The starting design was a 126-residue nanobody modelled against a phage tail assembly chaperone (TAC) from Clostridium. All structures and binding effects described here were inferred by computation, not observed.

Target sequence: MNIGKVQEYKIEIGEEILTFRFDFEALCKFEDKYDNSLEIVNEYLQQKKQYSNLIKILSCCCVEKDLTEEELKKAISLDFPTIKLLDVIGYQMLVGSLDLDKKDENKKETKSKKN

Starting nanobody: QVQLVESGGGLVQAGGSLRLSCAASGRISSNITMGWFRQAQGKEREFVATIIFIADVTYYTNSVKGRFTISRDDATNTVYLQMNSLKPEDTAIYYCAAIQGNYVGPLRRDDPYDYWGQGTQVTVSS

Numbering is sequential along each chain and follows no antibody scheme. The binder's CDR2 loop rested on the target's helical surface around P81 and L85. Its CDR3 loop paired, backbone to backbone, with the target strand carrying K10 and E12.

## Variant 1: Y103I and P112L

In CDR3, Y103 lay against target K10, and P112 against target I17. Together, Y103I and P112L were predicted to help binding, and this variant became the parent. I103 reached both K10 and I17, while L112 retained I17. Binder I54 gained target Y9, although N102 lost its hydrogen bond to target Q7. Two aliphatic side chains probably covered the hydrophobic I17 more fully.

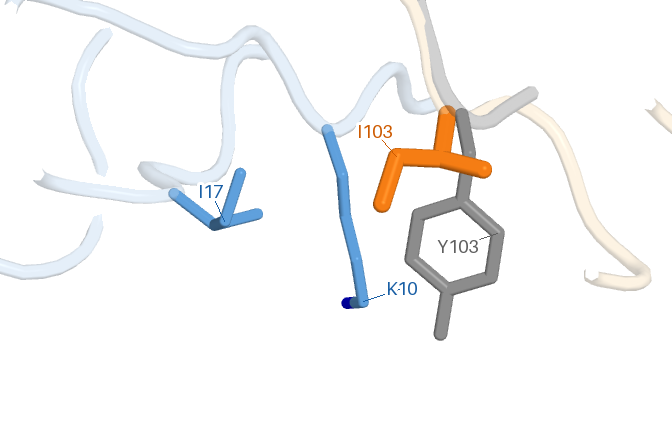
Y103I beside K10 and I17, with the old side chain gray, the new one orange and target residues blue. Here and below, any dashes link polar atoms that lie close in one sampled model; the discussion ignores those that don't recur across predictions.

## Variant 2: T58D and L107N

Binder T58 grazed target P81, while L107 leaned on target E12 and hydrogen-bonded to it through the backbone. After T58D and L107N, the binder was expected to bind more loosely. D58 remained peripheral, N107 only brushed E12, and binder V104 lost its backbone bond to E12, suggesting that the strand pairing had frayed.

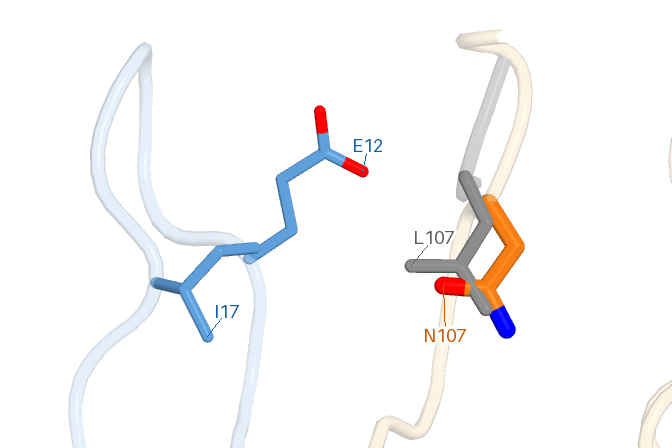
L107N with target E12 and I17.

## Variant 3: I103Q and G105K

Binder I103 spanned target K10 and I17, and G105 lightly touched target E12 and L85. The predicted outlook for I103Q with G105K was strongly negative. No reliable bound arrangement emerged, so contacts could not explain it. Lost hydrophobic cover or crowding at the former glycine were both plausible.

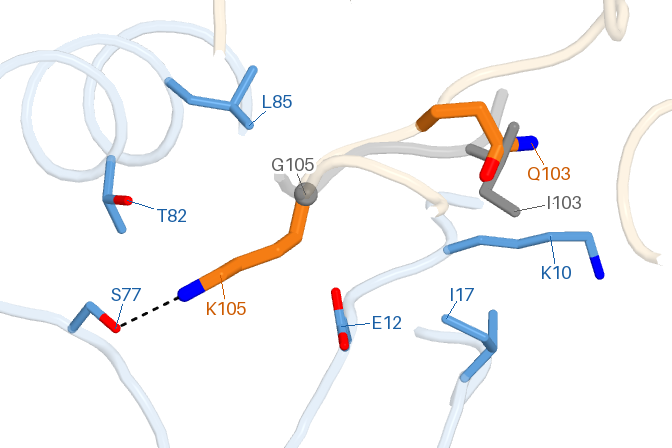
G105K and I103Q amid target K10, E12, I17, S77, T82 and L85.

## Variant 4: Y59A and L112Y

Binder Y59 rested on target P81 and hydrogen-bonded to the backbone and side chain of T82; L112 met target I17. Y59A and L112Y made the modelled binding far worse, and the nanobody could not be placed with confidence. Alanine lacks tyrosine's ring and hydroxyl, a likely cost, though added bulk at 112 may have contributed.

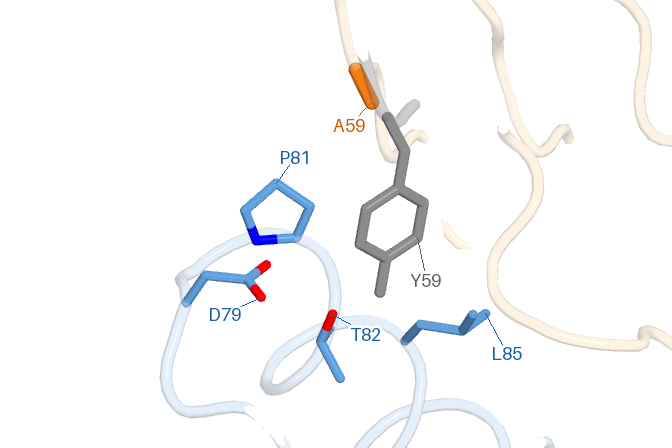
Y59A with target D79, P81, T82 and L85.

## Variant 5: S29Q and D111R

Neither S29 in CDR1 nor D111 in CDR3 touched the target consistently. S29Q with D111R was predicted to help binding, and both were carried into the new parent. Neither new residue made a lasting contact, but binder R109 gained a salt bridge to target E12. Removing a nearby negative charge may have freed R109, although the two replacements were not tested separately.

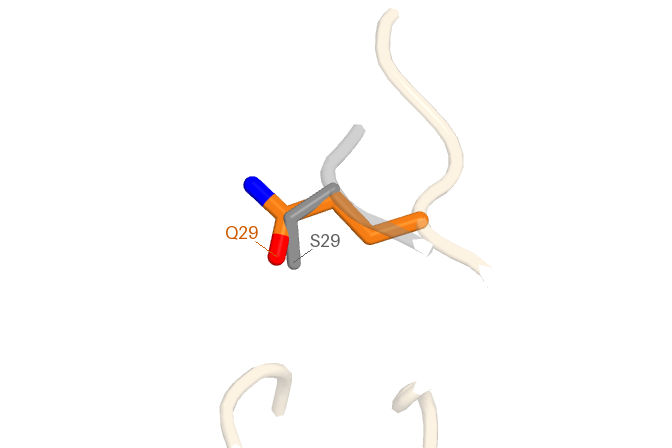
S29Q, with no target residue near enough to draw.

## Variant 6: V104I and G105P

Binder V104 nestled among target I11, L85 and I89 and shared backbone bonds with K10 and E12; G105 skimmed E12 and L85. After V104I and G105P, predicted binding was much looser. I104 touched more residues and P105 pressed on L85, but the backbone bonds from binder 104 and L107 to E12 vanished. Extra bulk or proline's rigidity probably displaced the loop.

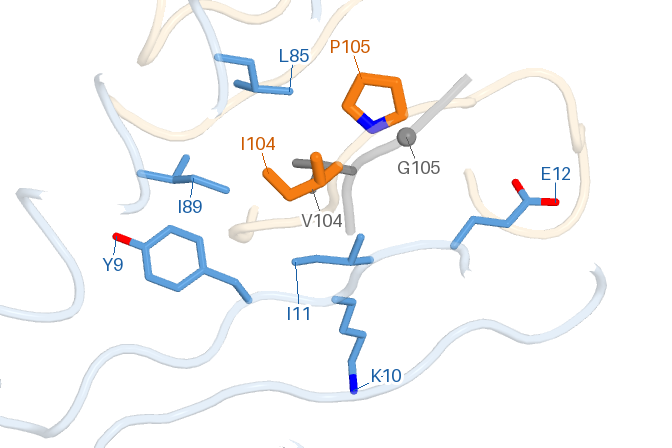
V104I and G105P with target Y9, K10, I11, E12, L85 and I89.

## Variant 7: I103R and R111K

Binder I103 covered target K10 and I17, whereas R111 had no steady partner. For I103R with R111K, the computed outlook was sharply unfavorable. K111 remained unengaged, R103 kept only K10, and binder L112 also lost I17. Uncovering I17 and placing a positive charge beside a lysine were the likely penalties.

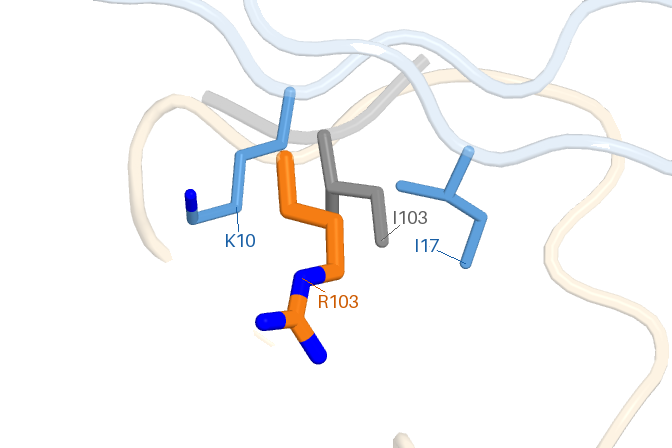
I103R with target K10 and I17.

## Variant 8: I52R and I103T

Binder I52 contacted target L85, and I103 contacted target K10 and I17. I52R and I103T made the predicted binding worse. R52 still met L85, but binder A55 lost target L85 and V88, and T103 fell short of I17. New contacts elsewhere, including a backbone bond from binder Q100 to K10, apparently did not repay the lost hydrophobic packing.

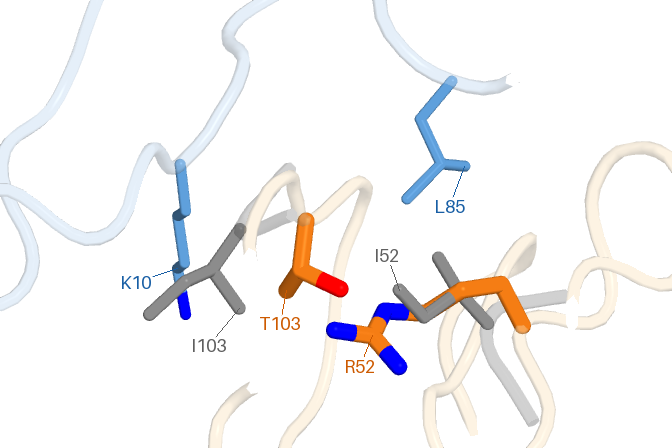
I103T and I52R with target K10 and L85, the old binder overlaid on the new pose.

## Variant 9: Y59G and I103D

Binder Y59 held target P81 and T82, while I103 lay over target K10 and I17. Y59G with I103D was predicted to hurt binding severely. There was no dependable complex to inspect, but removing one side chain and putting a carboxylate near I17 may have weakened both loops' grip.

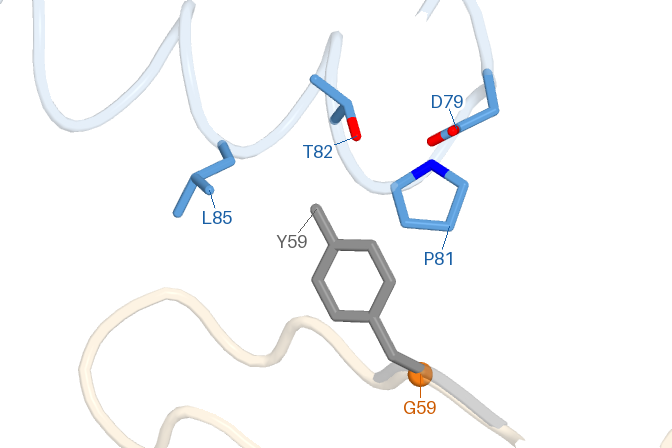
Y59G with target D79, P81, T82 and L85, the variant overlaid on the parent's pose.

## Variant 10: V104T and P106A

Binder V104 sat among target I11, L85 and I89, and P106 against target E12. After V104T and P106A, binding was expected to loosen. T104 preserved valine's contacts, and A106 exchanged packing for a backbone bond to E12. Threonine matches valine's shape, so the cost may have come from a hydroxyl in nonpolar surroundings, or from losing proline's stiffness.

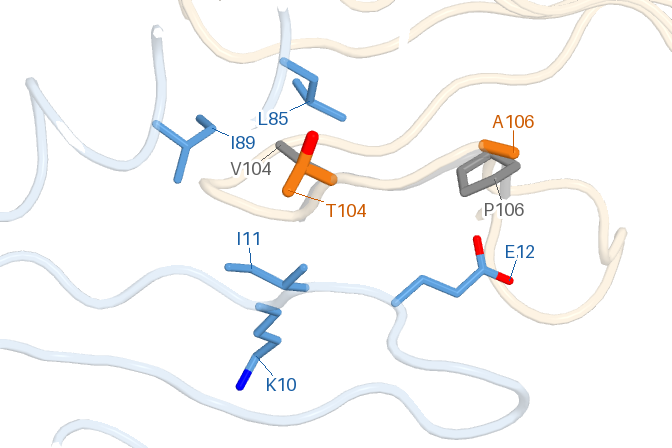
V104T and P106A with target K10, I11, E12, L85 and I89.

## Variant 11: N102V and I103Y

Binder N102 lay on target Y9 and hydrogen-bonded to the backbones of E8 and K10; I103 bridged K10 and I17. The modelled outlook for N102V with I103Y was very poor. Y103 kept both contacts, but V102 lost the E8 bond, which its side chain cannot form. That loss probably mattered, perhaps alongside binder I54 and P106 slipping off target Y9 and E12, respectively.

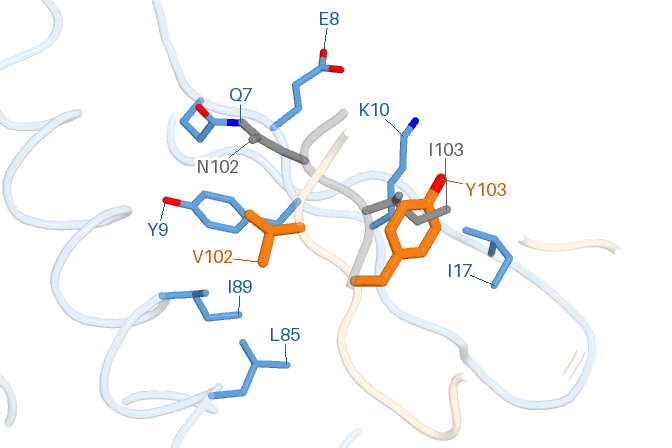
N102V and I103Y with target residues including Q7, E8, Y9, K10 and I17.

## Variant 12: D56E and Y59N

Binder D56 formed a salt bridge and a backbone bond with target K84, near Y59's contacts with target P81 and T82. D56E and Y59N made the computed binding worse. E56 merely grazed K84, and N59 brushed P81 without bonding to T82. Retaining charge and polarity seemed insufficient once side-chain lengths changed.

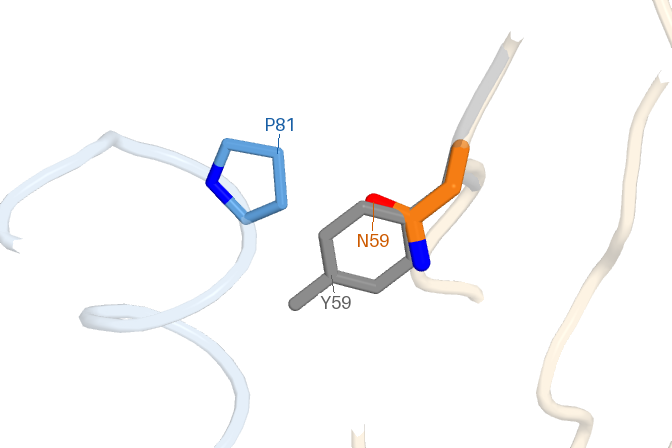
Y59N with target P81, the old binder overlaid on the new pose.

## Variant 13: Y59W and G105V

Binder Y59 engaged target P81 and T82, and G105 just reached target E12 and L85. Y59W with G105V was predicted to hurt binding greatly, and no trustworthy placement was found. Tryptophan is larger and lacks the hydroxyl, while valine restricts the backbone more than glycine; either could have spoiled the fit.

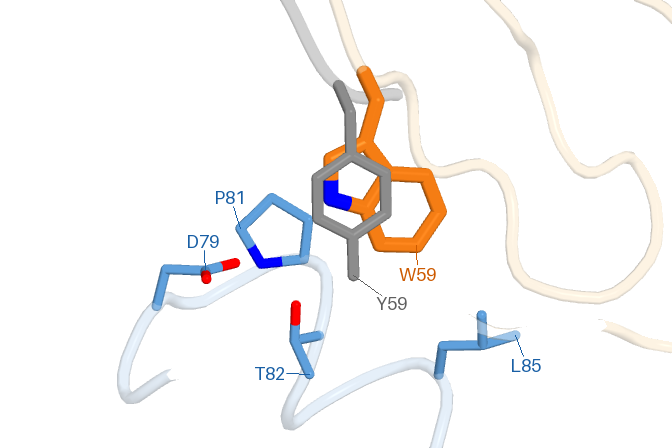
Y59W with target D79, P81, T82 and L85.

## Variant 14: I52V and Y59K

Binder I52 touched target L85, and Y59 touched target P81 and T82. After I52V and Y59K, the binder was expected to hold far more loosely. V52 retained L85, but K59 scarcely met T82. Binder D56 also lost its backbone bond to target K84, and V104 lost target I11. Flexible lysine was probably a poor substitute for the ring.

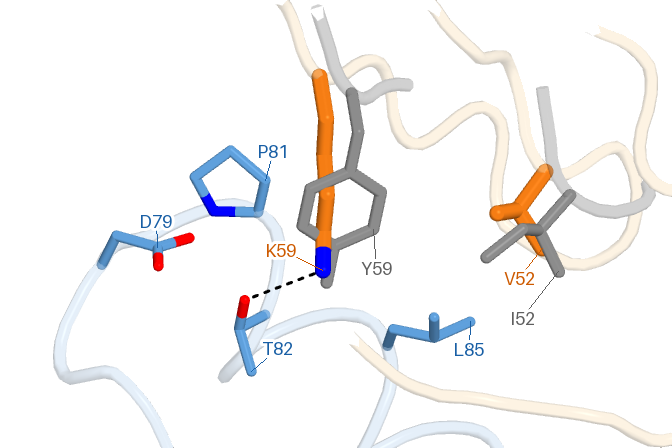
Y59K and I52V with target D79, P81, T82 and L85.

## Variant 15: V57N and G105T

Binder V57 fitted against target P81, K84 and L85, while G105 bordered target E12 and L85. The predicted outlook for V57N with G105T was strongly negative. N57 made only glancing contacts, and binder D56 lost its backbone bond to K84. T105 gained target I11, T82 and a bond to the E12 backbone, but these apparently could not offset the loosened CDR2, and may themselves have strained CDR3.

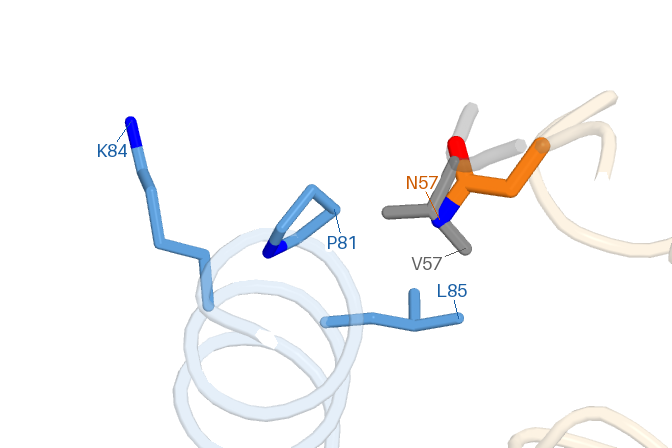
V57N with target P81, K84 and L85.

## Variant 16: V104I and L112M

Binder V104 contacted target I11, L85 and I89, and L112 covered target I17. V104I and L112M made the modelled binding much worse. I104 kept both backbone bonds and added target Y9, while M112 added target E12. However, binder I54, I103 and P106 lost Y9, I17 and E12, respectively. The new side chains may have displaced their neighbors, though the contacts hardly explained so large a decline.

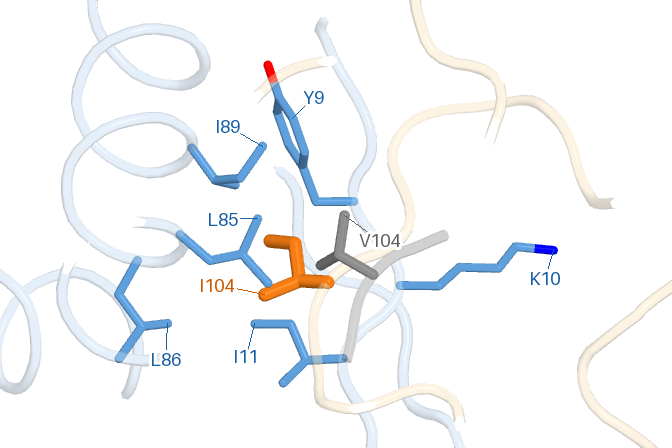
V104I with target Y9, K10, I11, L85, L86 and I89.

## What the target favored

The best design was variant 5, carrying S29Q, Y103I, D111R and P112L. It was predicted to bind far better than the start, with moderate confidence in its interface.

Final nanobody: QVQLVESGGGLVQAGGSLRLSCAASGRIQSNITMGWFRQAQGKEREFVATIIFIADVTYYTNSVKGRFTISRDDATNTVYLQMNSLKPEDTAIYYCAAIQGNIVGPLRRDRLYDYWGQGTQVTVSS

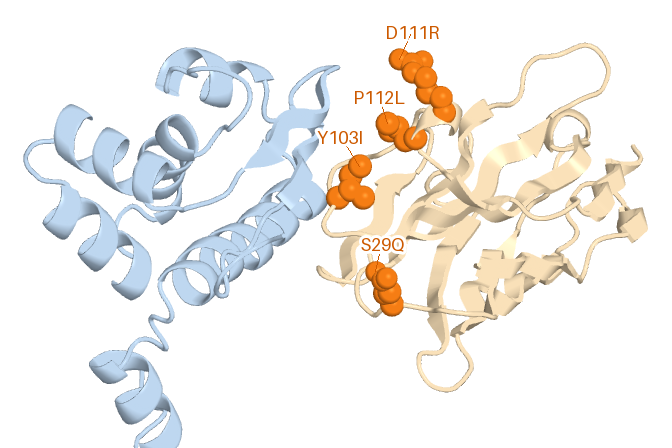
The final complex, with the target pale blue, the binder pale orange and side chains changed from the start as orange spheres.

Because replacements came in pairs, individual preferences remained inferences. Against the target's helical surface, the predictions favored tyrosine at binder position 59 for P81 and T82, aspartate at 56 for K84, and nonpolar side chains at 52, 55 and 57 around L85.

Along the target strand, they favored asparagine at binder 102, valine at 104, glycine at 105, and an undisturbed P106 and L107. Aliphatic residues at 103 and 112 suited target I17, and arginine in place of aspartate at 111 accompanied R109's salt bridge to target E12.

The predictions disfavored variants that replaced binder Y59, enlarged 104 or 105, or put polar or charged groups at 57 or 103. Added contacts did not compensate when backbone pairing or existing hydrophobic packing was lost.